# Substitutions in an antibody Fv designed against a Variovorax nucleotidyltransferase domain-containing protein

Target sequence: MPALLRRPIGDILRDRSDARRAFLRPQIERTLVELRRNGVTCEVIGSFARVNETIDAETDLDILVERKGALTEGEIWNLAWSNLTDVDVDLVFAEHLPPRKVALMKEHARG

Starting Fv sequences: VH: QVQLVQSGAEVKKPGASVKVSCKASGYSFTKAEMHWVRQAPGQGLEWMGYIKAKLDAIKYNEKFKGKATMTSDTSASTAYMELSSLRSDDTAVYYCARFNKRIFSLDYWGQGTTVTVSS VL: DIVMTQSPSTLSASVGDRVTITCKASQSISKFLAWYQQKPGKAPKLLISDATTLQSGVPSRFSGSGSGTEFTLTISSLQPDDFATYFCQQTDVSPLTFGQGTKLEIK

Co-folded model of the target and the binder:
């Protein structure tokens, strides 16, 4: 069977992951910009932050919120949902975590 | 369908501890916050805090720090709340409830676990 | 902590009446308010999320309104099945505090 008629499943999954990351990038960037305009200190963590990790349609976008600025938790959620229409989002509020845990999350996000 | 099934009623003496379980089904347990709410006899609802198994995020209402300890077992899709150094005023029904982040509300509740603390 | 104050604490009404329960927050919570119904011996049931959004399976005689600091739950035509205690909860700022409850008694 010629190799050109088959692709390894791992290559197909990576191509889909790369395409999804590219599709979502403008929504993610807009969200982070708008949050930061409101004084929110935030960054992407988890699977989306680790560039070598494959994602799929069920992978959540995790955003660490270190400081809420002028917004409440509910207002931050509302802003995120307004801009992130094609991915499920999870907000992680650092004030709900031990400082050591927050530091580890930021370190692991860099991959 | 989402379902939360809690452990059965408990009768304890002052000074003991109790661990209430809440087994979840019908949704992704690790992605949603599990909240705990208490209701003393004839009283209103009181928010105790939550655990989110993904990222091990836990928030306690300050009133219950040192009294309550929230944990989870992701392989069993089960949340736990342990109450330590029980006193008679810990007598209440304890509920687990799922927080739905899309509507910012507790949309599914366990049946409640009655904890009675008496000498 | 945000204090949620419900009024009245107890309400007696007849079948067919329009009933209004109010919930006041000690600071603005935007639209982040839920209403729950609790019958004796049962867990609370979510009725309304985001101040105004009726949950699936909840009768259309229930409605919610308000934003900011003042909110209302309205039952347009009271039915015998509506005998219960009603709680509001703010979901804007931890701790996610409840109102003290309103016991609705049907005459």
């Amino acid at each position: 069977m010629p190799a050109l008629l088959r692709r390894p499943i791992g290559d197909i999954l990576r191509d889909r992951s790369d395409a999804r990351r590219a599709f979502l990038r403008p929504q993610i960037e807009r969200t982070l910009v708008e949050l930061r305009r409101n004084g929110v200190t935030c960054e992407v963590i988890g699977s989306f932050a680790r560039v070598n990790e494959t994602i799929d349609a069920e992978t959540d976008l995790d955003i660490l919120v270190e400081r809420k600025g002028a917004l409440t938790e509910g207002e931050i959620w509302n802003l995120a949902w307004s801009n992130l229409t094609d991915v499920d989002v999870d907000l992680v509020f650092a004030e709900h975590l031990p400082p050591r845990k927050v530091a580890l999350m930021k370190e692991h996000a860099r991959g | 369908q989402v379902q939360l099934v809690q452990s059965g009623a408990e009768v304890k003496k002052p000074g003991a501890s109790v661990k209430v379980s809440c087994k979840a089904s019908g949704y992704s347990f690790t992605k949603a916050e599990m909240h705990w709410v208490r209701q003393a006899p004839g009283q209103g609802l009181e928010w105790m805090g939550y655990i989110k198994a993904k990222l091990d995020a836990i928030k306690y209402n300050e009133k219950f720090k040192g009294k309550a300890t929230m944990t989870s077992d992701t392989s069993a899709s089960t949340a736990y709340m342990e109450l330590s150094s029980l006193r008679s005023d810990d007598t209440a029904v304890y509920y687990c409830a799922r927080f739905n982040k899309r509507i910012f509300s507790l949309d599914y509740w366990g049946q409640g676990t009655t904890v009675t603390v008496s000498s | 902590d945000i204090v949620m104050t419900q009024s009245p604490s107890t309400l007696s009404a007849s079948v067919g009446d329009r009933v209004t329960i109010t919930c006041k927050a000690s600071q603005s919570i935007s639209k982040f308010l839920a209403w729950y119904q609790q019958k004796p011996g049962k867990a609370p049931k979510l009725l309304i999320s985001d101040a105004t959004t009726l949950q699936s399976g909840v009768p259309s005689r229930f409605s919610g309104s308000g934003s900011g600091t003042e909110f209302t739950l309205t039952i347009s035509s009271l039915q015998p099945d509506d005998f219960a205690t009603y709680f509001c909860q703010q979901t804007d700022v931890s701790p996610l505090t409840f109102g003290q409850g309103t016991k609705l008694e049907i005459k």

The site on this Variovorax protein combined an acidic patch (Asp60, Asp62, Asp88, Asp90), a helix following Thr72 that carried Glu73, Trp77 and Trp81, and a flank formed by Val92, His96, Leu97, Lys101 and Met105. Binder residues carry the prefix H: (heavy) or L: (light), while unprefixed residues belong to the target. Numbering is sequential along each chain rather than by an antibody scheme. All structures and binding effects came from computation, and none was measured.

## Mutant 1: H:p.Leu55Asp

With H:p.Leu55Asp installed, the Fv was predicted to be an inferior binder to the starting design. In CDR-H2, H:Leu55 had rested against Val92 and Met105, with its backbone hydrogen-bonded to target Lys101. The mutant could not be placed reliably on the target. Trading hydrophobic packing for a charge was apparently costly in this sequence background, and leucine stayed.

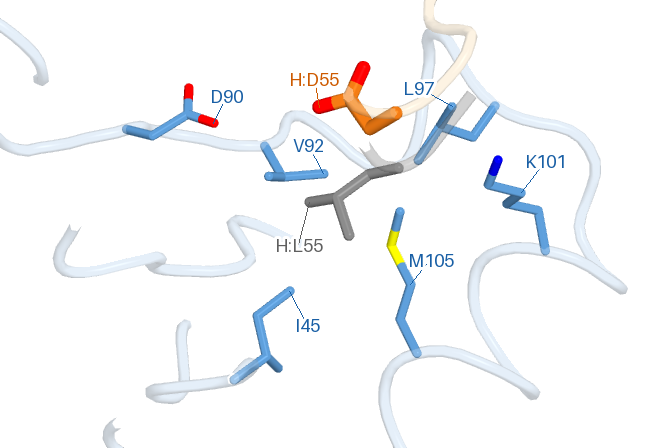
H:p.Leu55Asp is shown with the old side chain in gray, the new one in orange, and target residues including Val92, Lys101 and Met105 in blue. These views use one predicted model apiece and draw its polar contacts as dashes; only those that persist from model to model count as bonds in the text.

## Mutant 2: H:p.Arg102Tyr

Versus the best design so far, still the starting Fv, H:p.Arg102Tyr was predicted to bind worse. H:Arg102 in CDR-H3 had lain against Trp81 and formed a salt bridge with Asp88. No dependable complex emerged with tyrosine, which can pack against an indole but offers a carboxylate no positive charge. Arginine was retained.

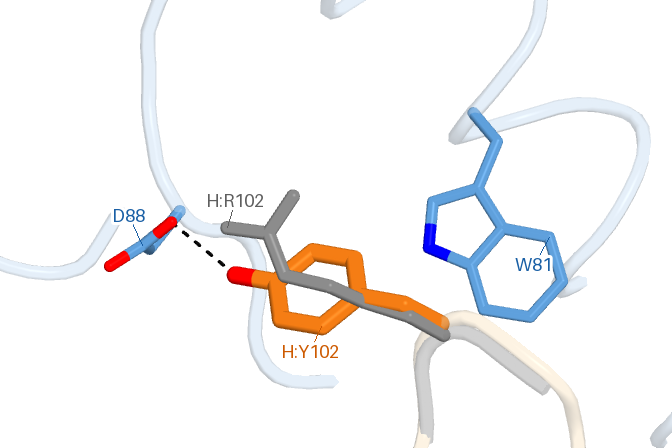
H:p.Arg102Tyr is shown beside target Trp81 and Asp88.

## Mutant 3: H:p.Lys101Arg

After H:p.Lys101Arg, the modelled complex stayed about as strong as before. The CDR-H3 lysine had contacted Trp77 and Trp81, hydrogen-bonded to the Val89 backbone and paired with Asp90. Arginine kept only the Trp77 packing. Elsewhere, H:Phe104 gained contact with Asn78, and H:Asp56 lost its salt bridge to target Lys101. The contacts did not explain why these losses cost so little. The substitution was not carried forward.

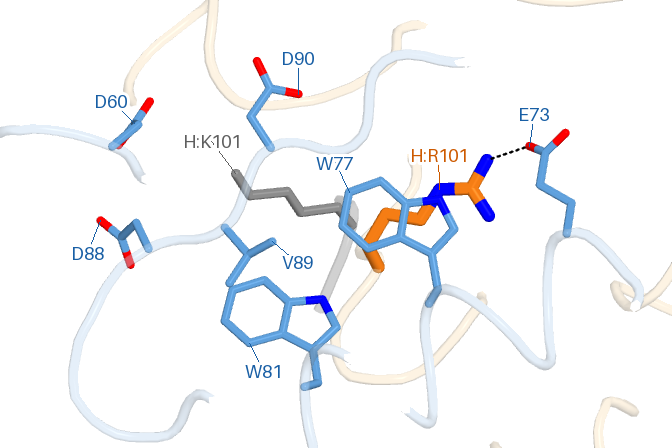
H:p.Lys101Arg is shown among target residues including Trp77, Trp81, Val89 and Asp90.

## Mutant 4: L:p.Phe32Leu

The L:p.Phe32Leu mutant was expected to bind less strongly. The CDR-L1 ring had covered Gly74 and Glu75 near the start of the helix, whereas leucine gave no trustworthy binding arrangement. Glycine leaves a helix surface open, and a flat ring probably fitted there better than a smaller, branched side chain. Phenylalanine remained.

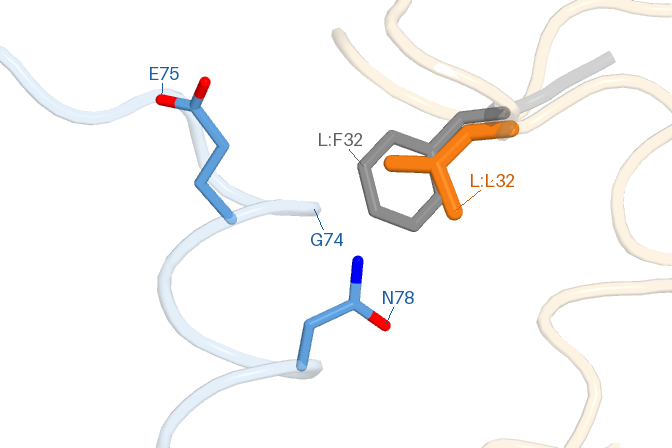
L:p.Phe32Leu is shown with target Gly74, Glu75 and Asn78.

## Mutant 5: H:p.Asp56Tyr

The H:p.Asp56Tyr mutant was a weaker predicted binder than the best design so far and was dropped. The CDR-H2 aspartate had formed a salt bridge with target Lys101, and with tyrosine the placement of the Fv became uncertain. Mutant 3 had lost that bridge without an overall penalty, so the bulky ring or an altered loop shape may have mattered more than the missing charge.

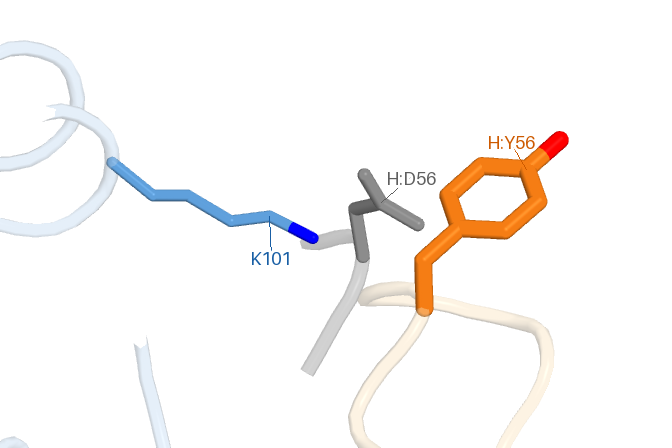
H:p.Asp56Tyr is shown next to target Lys101.

## Mutant 6: L:p.Ser94Phe

Installing L:p.Ser94Phe gave an inferior binder in the prediction. L:Ser94 in CDR-L3 had only grazed Glu73 and His96, and the mutant yielded no reliable complex to inspect. Sparse contact did not necessarily mean spare room, and the ring may have been too large for the space between these polar residues. Serine was kept.

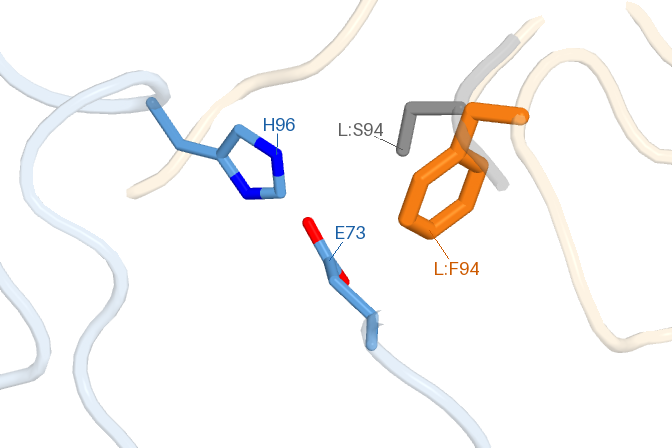
L:p.Ser94Phe is shown with target Glu73 and His96.

## Mutant 7: H:p.Arg102Lys

Against the best design so far, H:p.Arg102Lys was computed to bind worse and was set aside. Where arginine had engaged Trp81 and Asp88, lysine left the binding geometry unresolved. Positive charge alone therefore seemed insufficient. The flat guanidinium group, able to lie on a ring while bonding to a carboxylate, was the likely advantage.

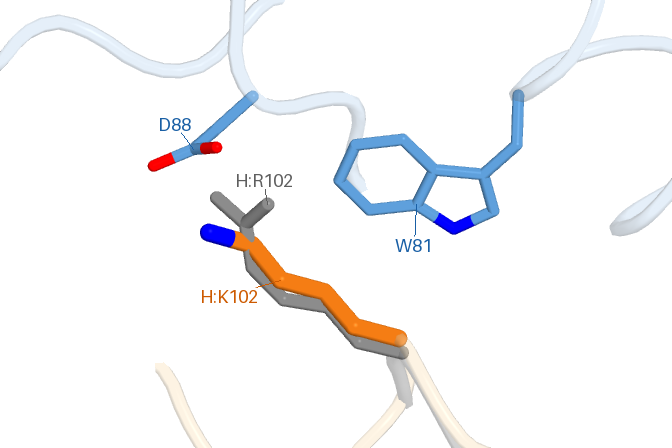
H:p.Arg102Lys is shown near target Trp81 and Asp88.

## Mutant 8: L:p.Leu96Phe

Owing to L:p.Leu96Phe, the modelled complex strengthened greatly. The CDR-L3 leucine had made no lasting contact with the target, and phenylalanine itself only brushed Glu73. New hydrogen bonds appeared elsewhere, from H:Lys52 to the Leu91 backbone, L:Lys31 to Asn78, and L:Ser94 to Glu73. The H:Asp56 salt bridge to target Lys101 was lost.

This position usually lies where the heavy and light domains meet, so the larger ring may have acted indirectly, filling space and settling the surrounding loops against the target. The mutant became the best design so far.

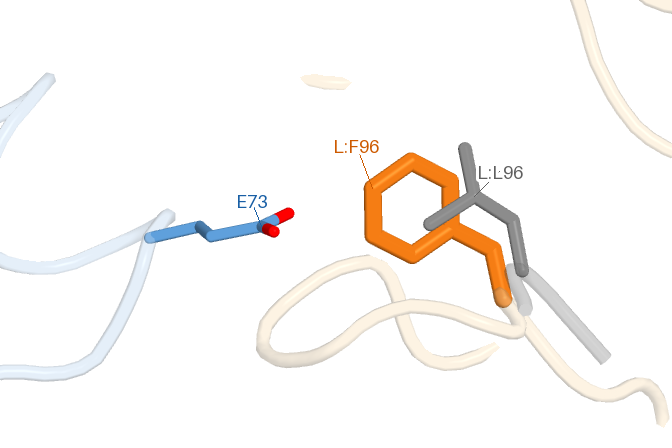
L:p.Leu96Phe is shown beside target Glu73.

## Mutant 9: L:p.Ser94Thr

The L:p.Ser94Thr mutant was expected to bind less strongly. Serine by now donated a hydrogen bond to Glu73, whereas threonine made only glancing contact with Glu73 and His96. The return of the H:Asp56 bridge to target Lys101 did not compensate. Since threonine also has a hydroxyl, its extra methyl group close to the backbone possibly fitted poorly in this loop. Serine stayed.

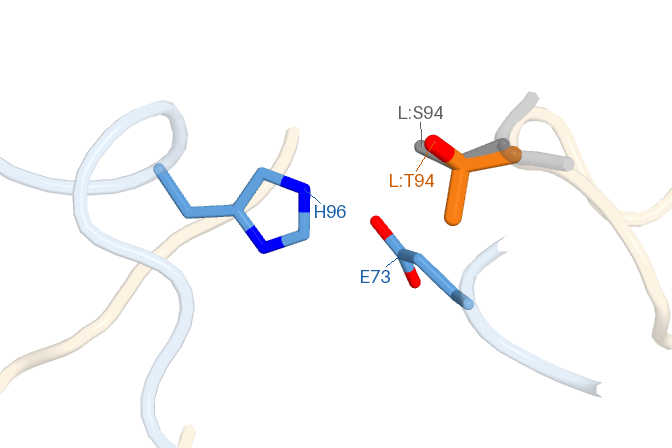
L:p.Ser94Thr is shown near target Glu73 and His96.

## Mutant 10: H:p.Lys59Ser

The H:p.Lys59Ser mutant was a stronger predicted binder than the best design so far. The CDR-H2 lysine had simply leaned on His96. Serine preserved that contact and added a hydrogen bond to the histidine, although L:Lys31 lost its bond to Asn78. A short polar side chain plausibly suited this spot better than a long, flexible cation with no acidic partner on the target. The substitution was carried forward.

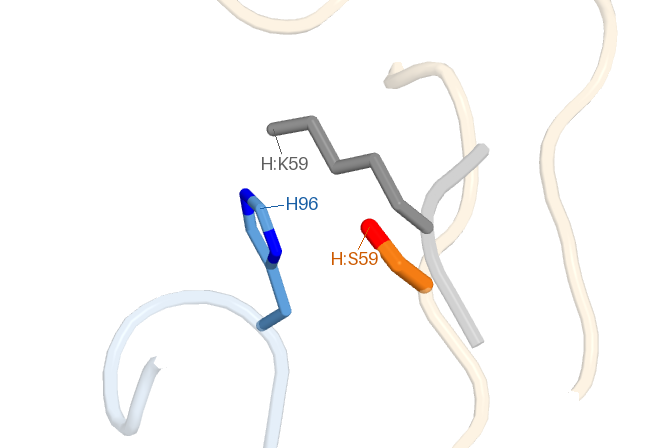
H:p.Lys59Ser is shown next to target His96.

## Mutant 11: H:p.Leu55Asp

With H:p.Leu55Asp installed alongside L:Phe96 and H:Ser59, the Fv was predicted to be a superior binder and became the best design so far. Leucine had been touching Val92. Aspartate instead met Met105 and formed a backbone hydrogen bond to target Lys101, while H:Ala57 settled against His96. Like charges also drew close, with H:Asp55 near Asp90 and H:Glu33 near Glu73.

Better seating of CDR-H2 may have outweighed the repulsion. The same substitution had been unfavorable in mutant 1, so its effect depended on the substitutions adopted in between, though which of them mattered was not isolated.

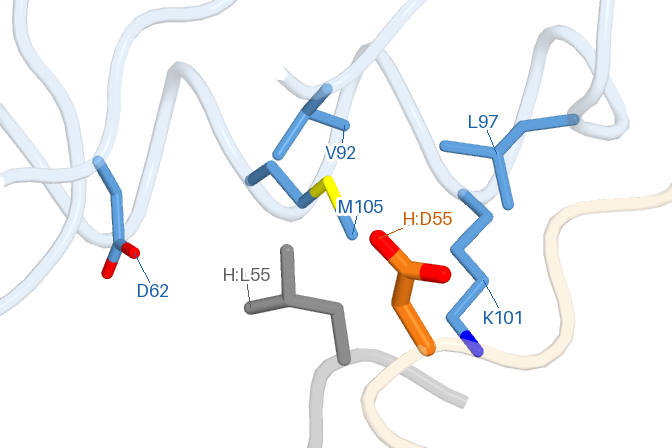
H:p.Leu55Asp is shown with target Asp62, Val92, Leu97, Lys101 and Met105.

## Mutant 12: H:p.Phe104Leu

Versus the best design so far, H:p.Phe104Leu was computed to bind better and was adopted. Old and new CDR-H3 side chains both rested on Trp77. With leucine, L:Ser94 gained a backbone hydrogen bond to Glu73, and H:Glu33 no longer sat close to that acid. The smaller hydrophobic group may have let the helix sit more comfortably among the loops while still covering the tryptophan.

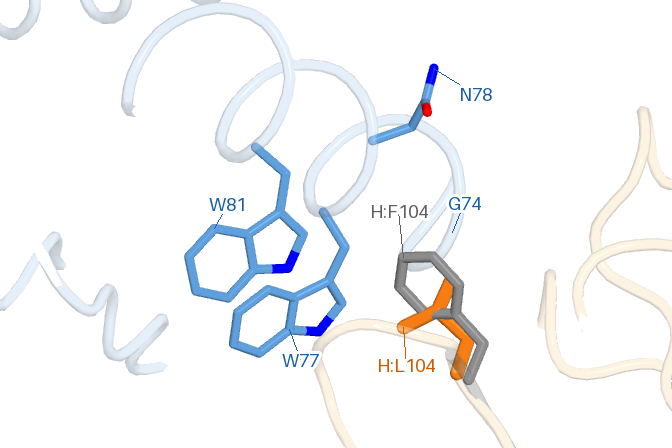
H:p.Phe104Leu is shown with target Gly74, Trp77, Asn78 and Trp81.

## Mutant 13: L:p.Ser94Asn

Following L:p.Ser94Asn, the predicted strength of the complex stayed about the same. Serine had hydrogen-bonded to Glu73 through its side chain and backbone. Asparagine only skimmed Glu73 and His96, and H:Tyr50 lost its hydrogen bond to His96. The contacts did not account for the even outcome, which cautioned against blaming the threonine result on a lost hydrogen bond alone. Serine was retained.

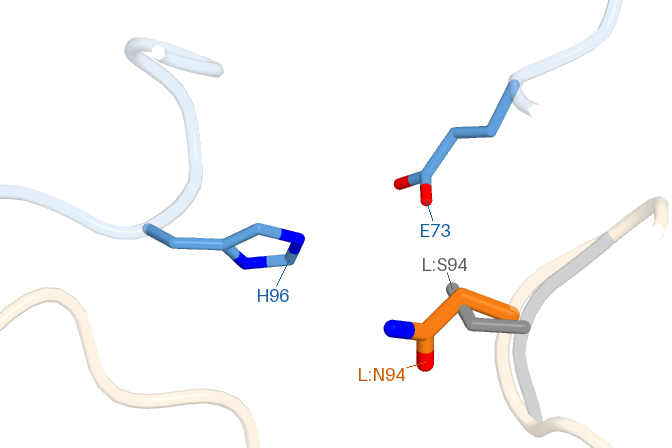
L:p.Ser94Asn is shown beside target Glu73 and His96.

## Mutant 14: H:p.Lys52Leu

The H:p.Lys52Leu mutant was expected to bind less strongly and was discarded. The CDR-H2 lysine had paired with Asp90 and hydrogen-bonded to the Leu91 backbone, while leucine found no consistent partner. H:Lys31 also lost a salt bridge to Asp88 and H:Ala57 left His96, although H:Asp56 regained target Lys101. The ammonium group probably anchored the loop to this acidic strand in a way that a hydrocarbon could not.

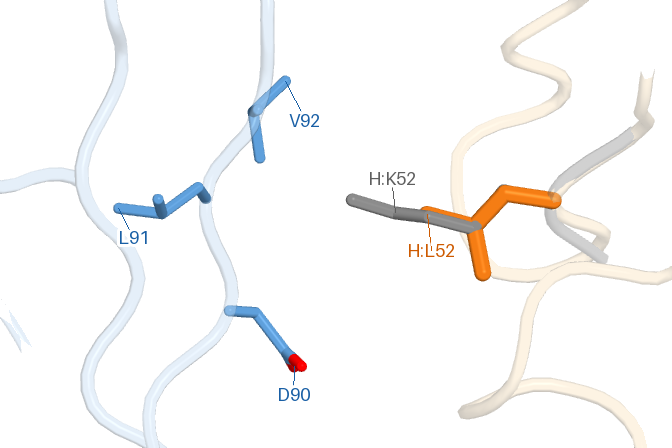
H:p.Lys52Leu is shown with target Asp90, Leu91 and Val92.

## Mutant 15: H:p.Asp55Leu

The H:p.Asp55Leu reversion was a weaker predicted binder than the best design so far. Aspartate had by then nestled against Leu97 and Met105, despite the nearby Asp90. Leucine contacted Val92 and Met105 and kept the backbone bond to target Lys101, but H:Ala57 lost its packing on His96. This mirrored mutant 11 and supported the inference that aspartate helped seat the loop in this background. Aspartate stayed.

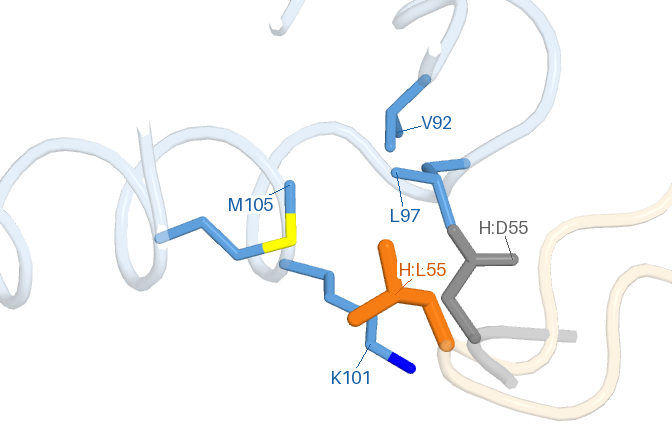
H:p.Asp55Leu is shown among target Val92, Leu97, Lys101 and Met105.

## Mutant 16: H:p.Arg102Tyr

With H:p.Arg102Tyr installed in the updated design, the Fv was predicted to be an inferior binder. Unlike in mutant 2, the contacts could be read. Tyrosine still lay against Trp81, but a hydrogen bond replaced the salt bridge to Asp88, and L:Ser94 lost its side-chain bond to Glu73. Together with the lysine result, this suggested that the position needed both a flat group and a positive charge. Arginine was kept.

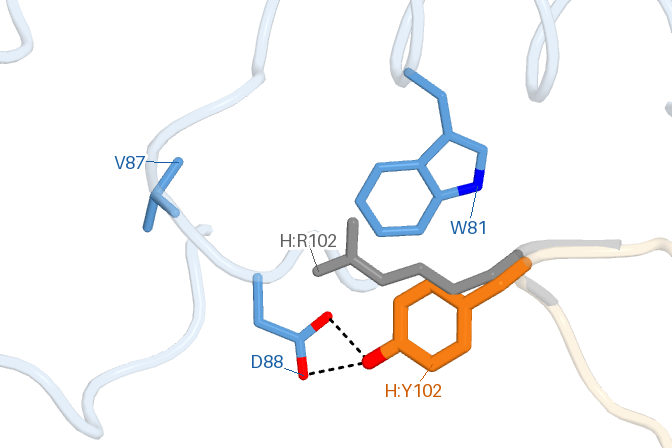
H:p.Arg102Tyr is shown with target Trp81, Val87 and Asp88.

## Mutant 17: L:p.Val93Ser

Compared with the best design so far, L:p.Val93Ser was computed to bind about equally well. The CDR-L3 valine had packed against Thr72, whereas serine made only faint contact with Thr72 and Glu73. That packing apparently contributed little. The substitution was not adopted.

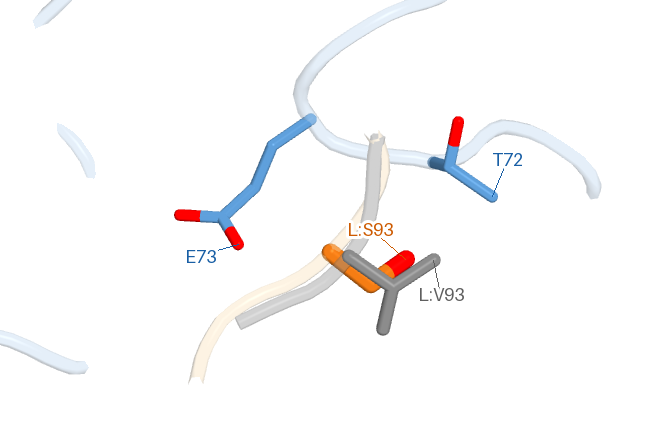
L:p.Val93Ser is shown near target Thr72 and Glu73.

## Final design: H:p.Leu55Asp/H:p.Lys59Ser/H:p.Phe104Leu/L:p.Leu96Phe

Final Fv sequences: VH: QVQLVQSGAEVKKPGASVKVSCKASGYSFTKAEMHWVRQAPGQGLEWMGYIKAKDDAISYNEKFKGKATMTSDTSASTAYMELSSLRSDDTAVYYCARFNKRILSLDYWGQGTTVTVSS VL: DIVMTQSPSTLSASVGDRVTITCKASQSISKFLAWYQQKPGKAPKLLISDATTLQSGVPSRFSGSGSGTEFTLTISSLQPDDFATYFCQQTDVSPFTFGQGTKLEIK

The best design overall was mutant 12. It was predicted to bind far better than the starting Fv, and its interface was modelled with confidence.

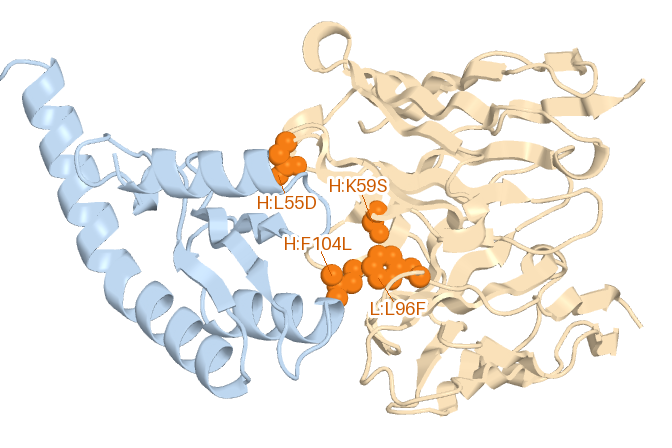
The whole final complex is shown with the target in pale blue, the binder in pale orange, and side chains that differ from the start as orange spheres.

## What this target wants from a binder

The predictions favored positive side chains facing the acidic patch. In the final model, H:Lys31 paired with Asp60 and Asp88, H:Lys52 with Asp90, and H:Lys54 with Asp60, Asp62 and Asp90. H:Lys101 and H:Arg102 combined tryptophan packing with salt bridges to Asp88. Arginine could stand in for H:Lys101 in the starting design, but neither lysine nor tyrosine could replace H:Arg102.

Along the helix, the models favored hydrophobic groups of suitable size: a ring at L:Phe32 over Gly74, another at L:Phe96 beside Glu73, and the smaller H:Leu104 on Trp77. L:Asp92, which was never varied, and the compact, polar L:Ser94 supplied hydrogen bonds at the start of the helix. On the His96 flank, where H:Tyr50 and the H:Ile58 backbone made hydrogen bonds, the short side chains of H:Ser59 and H:Asp55 were preferred, the latter only in designs already carrying L:Phe96 and H:Ser59.

The predictions argued against leucine in place of H:Lys52 or L:Phe32, bulky rings in place of H:Asp56 or L:Ser94, and threonine in place of L:Ser94. Several predicted gains came with contact changes away from the substituted residue, so each side chain was best judged within the whole interface.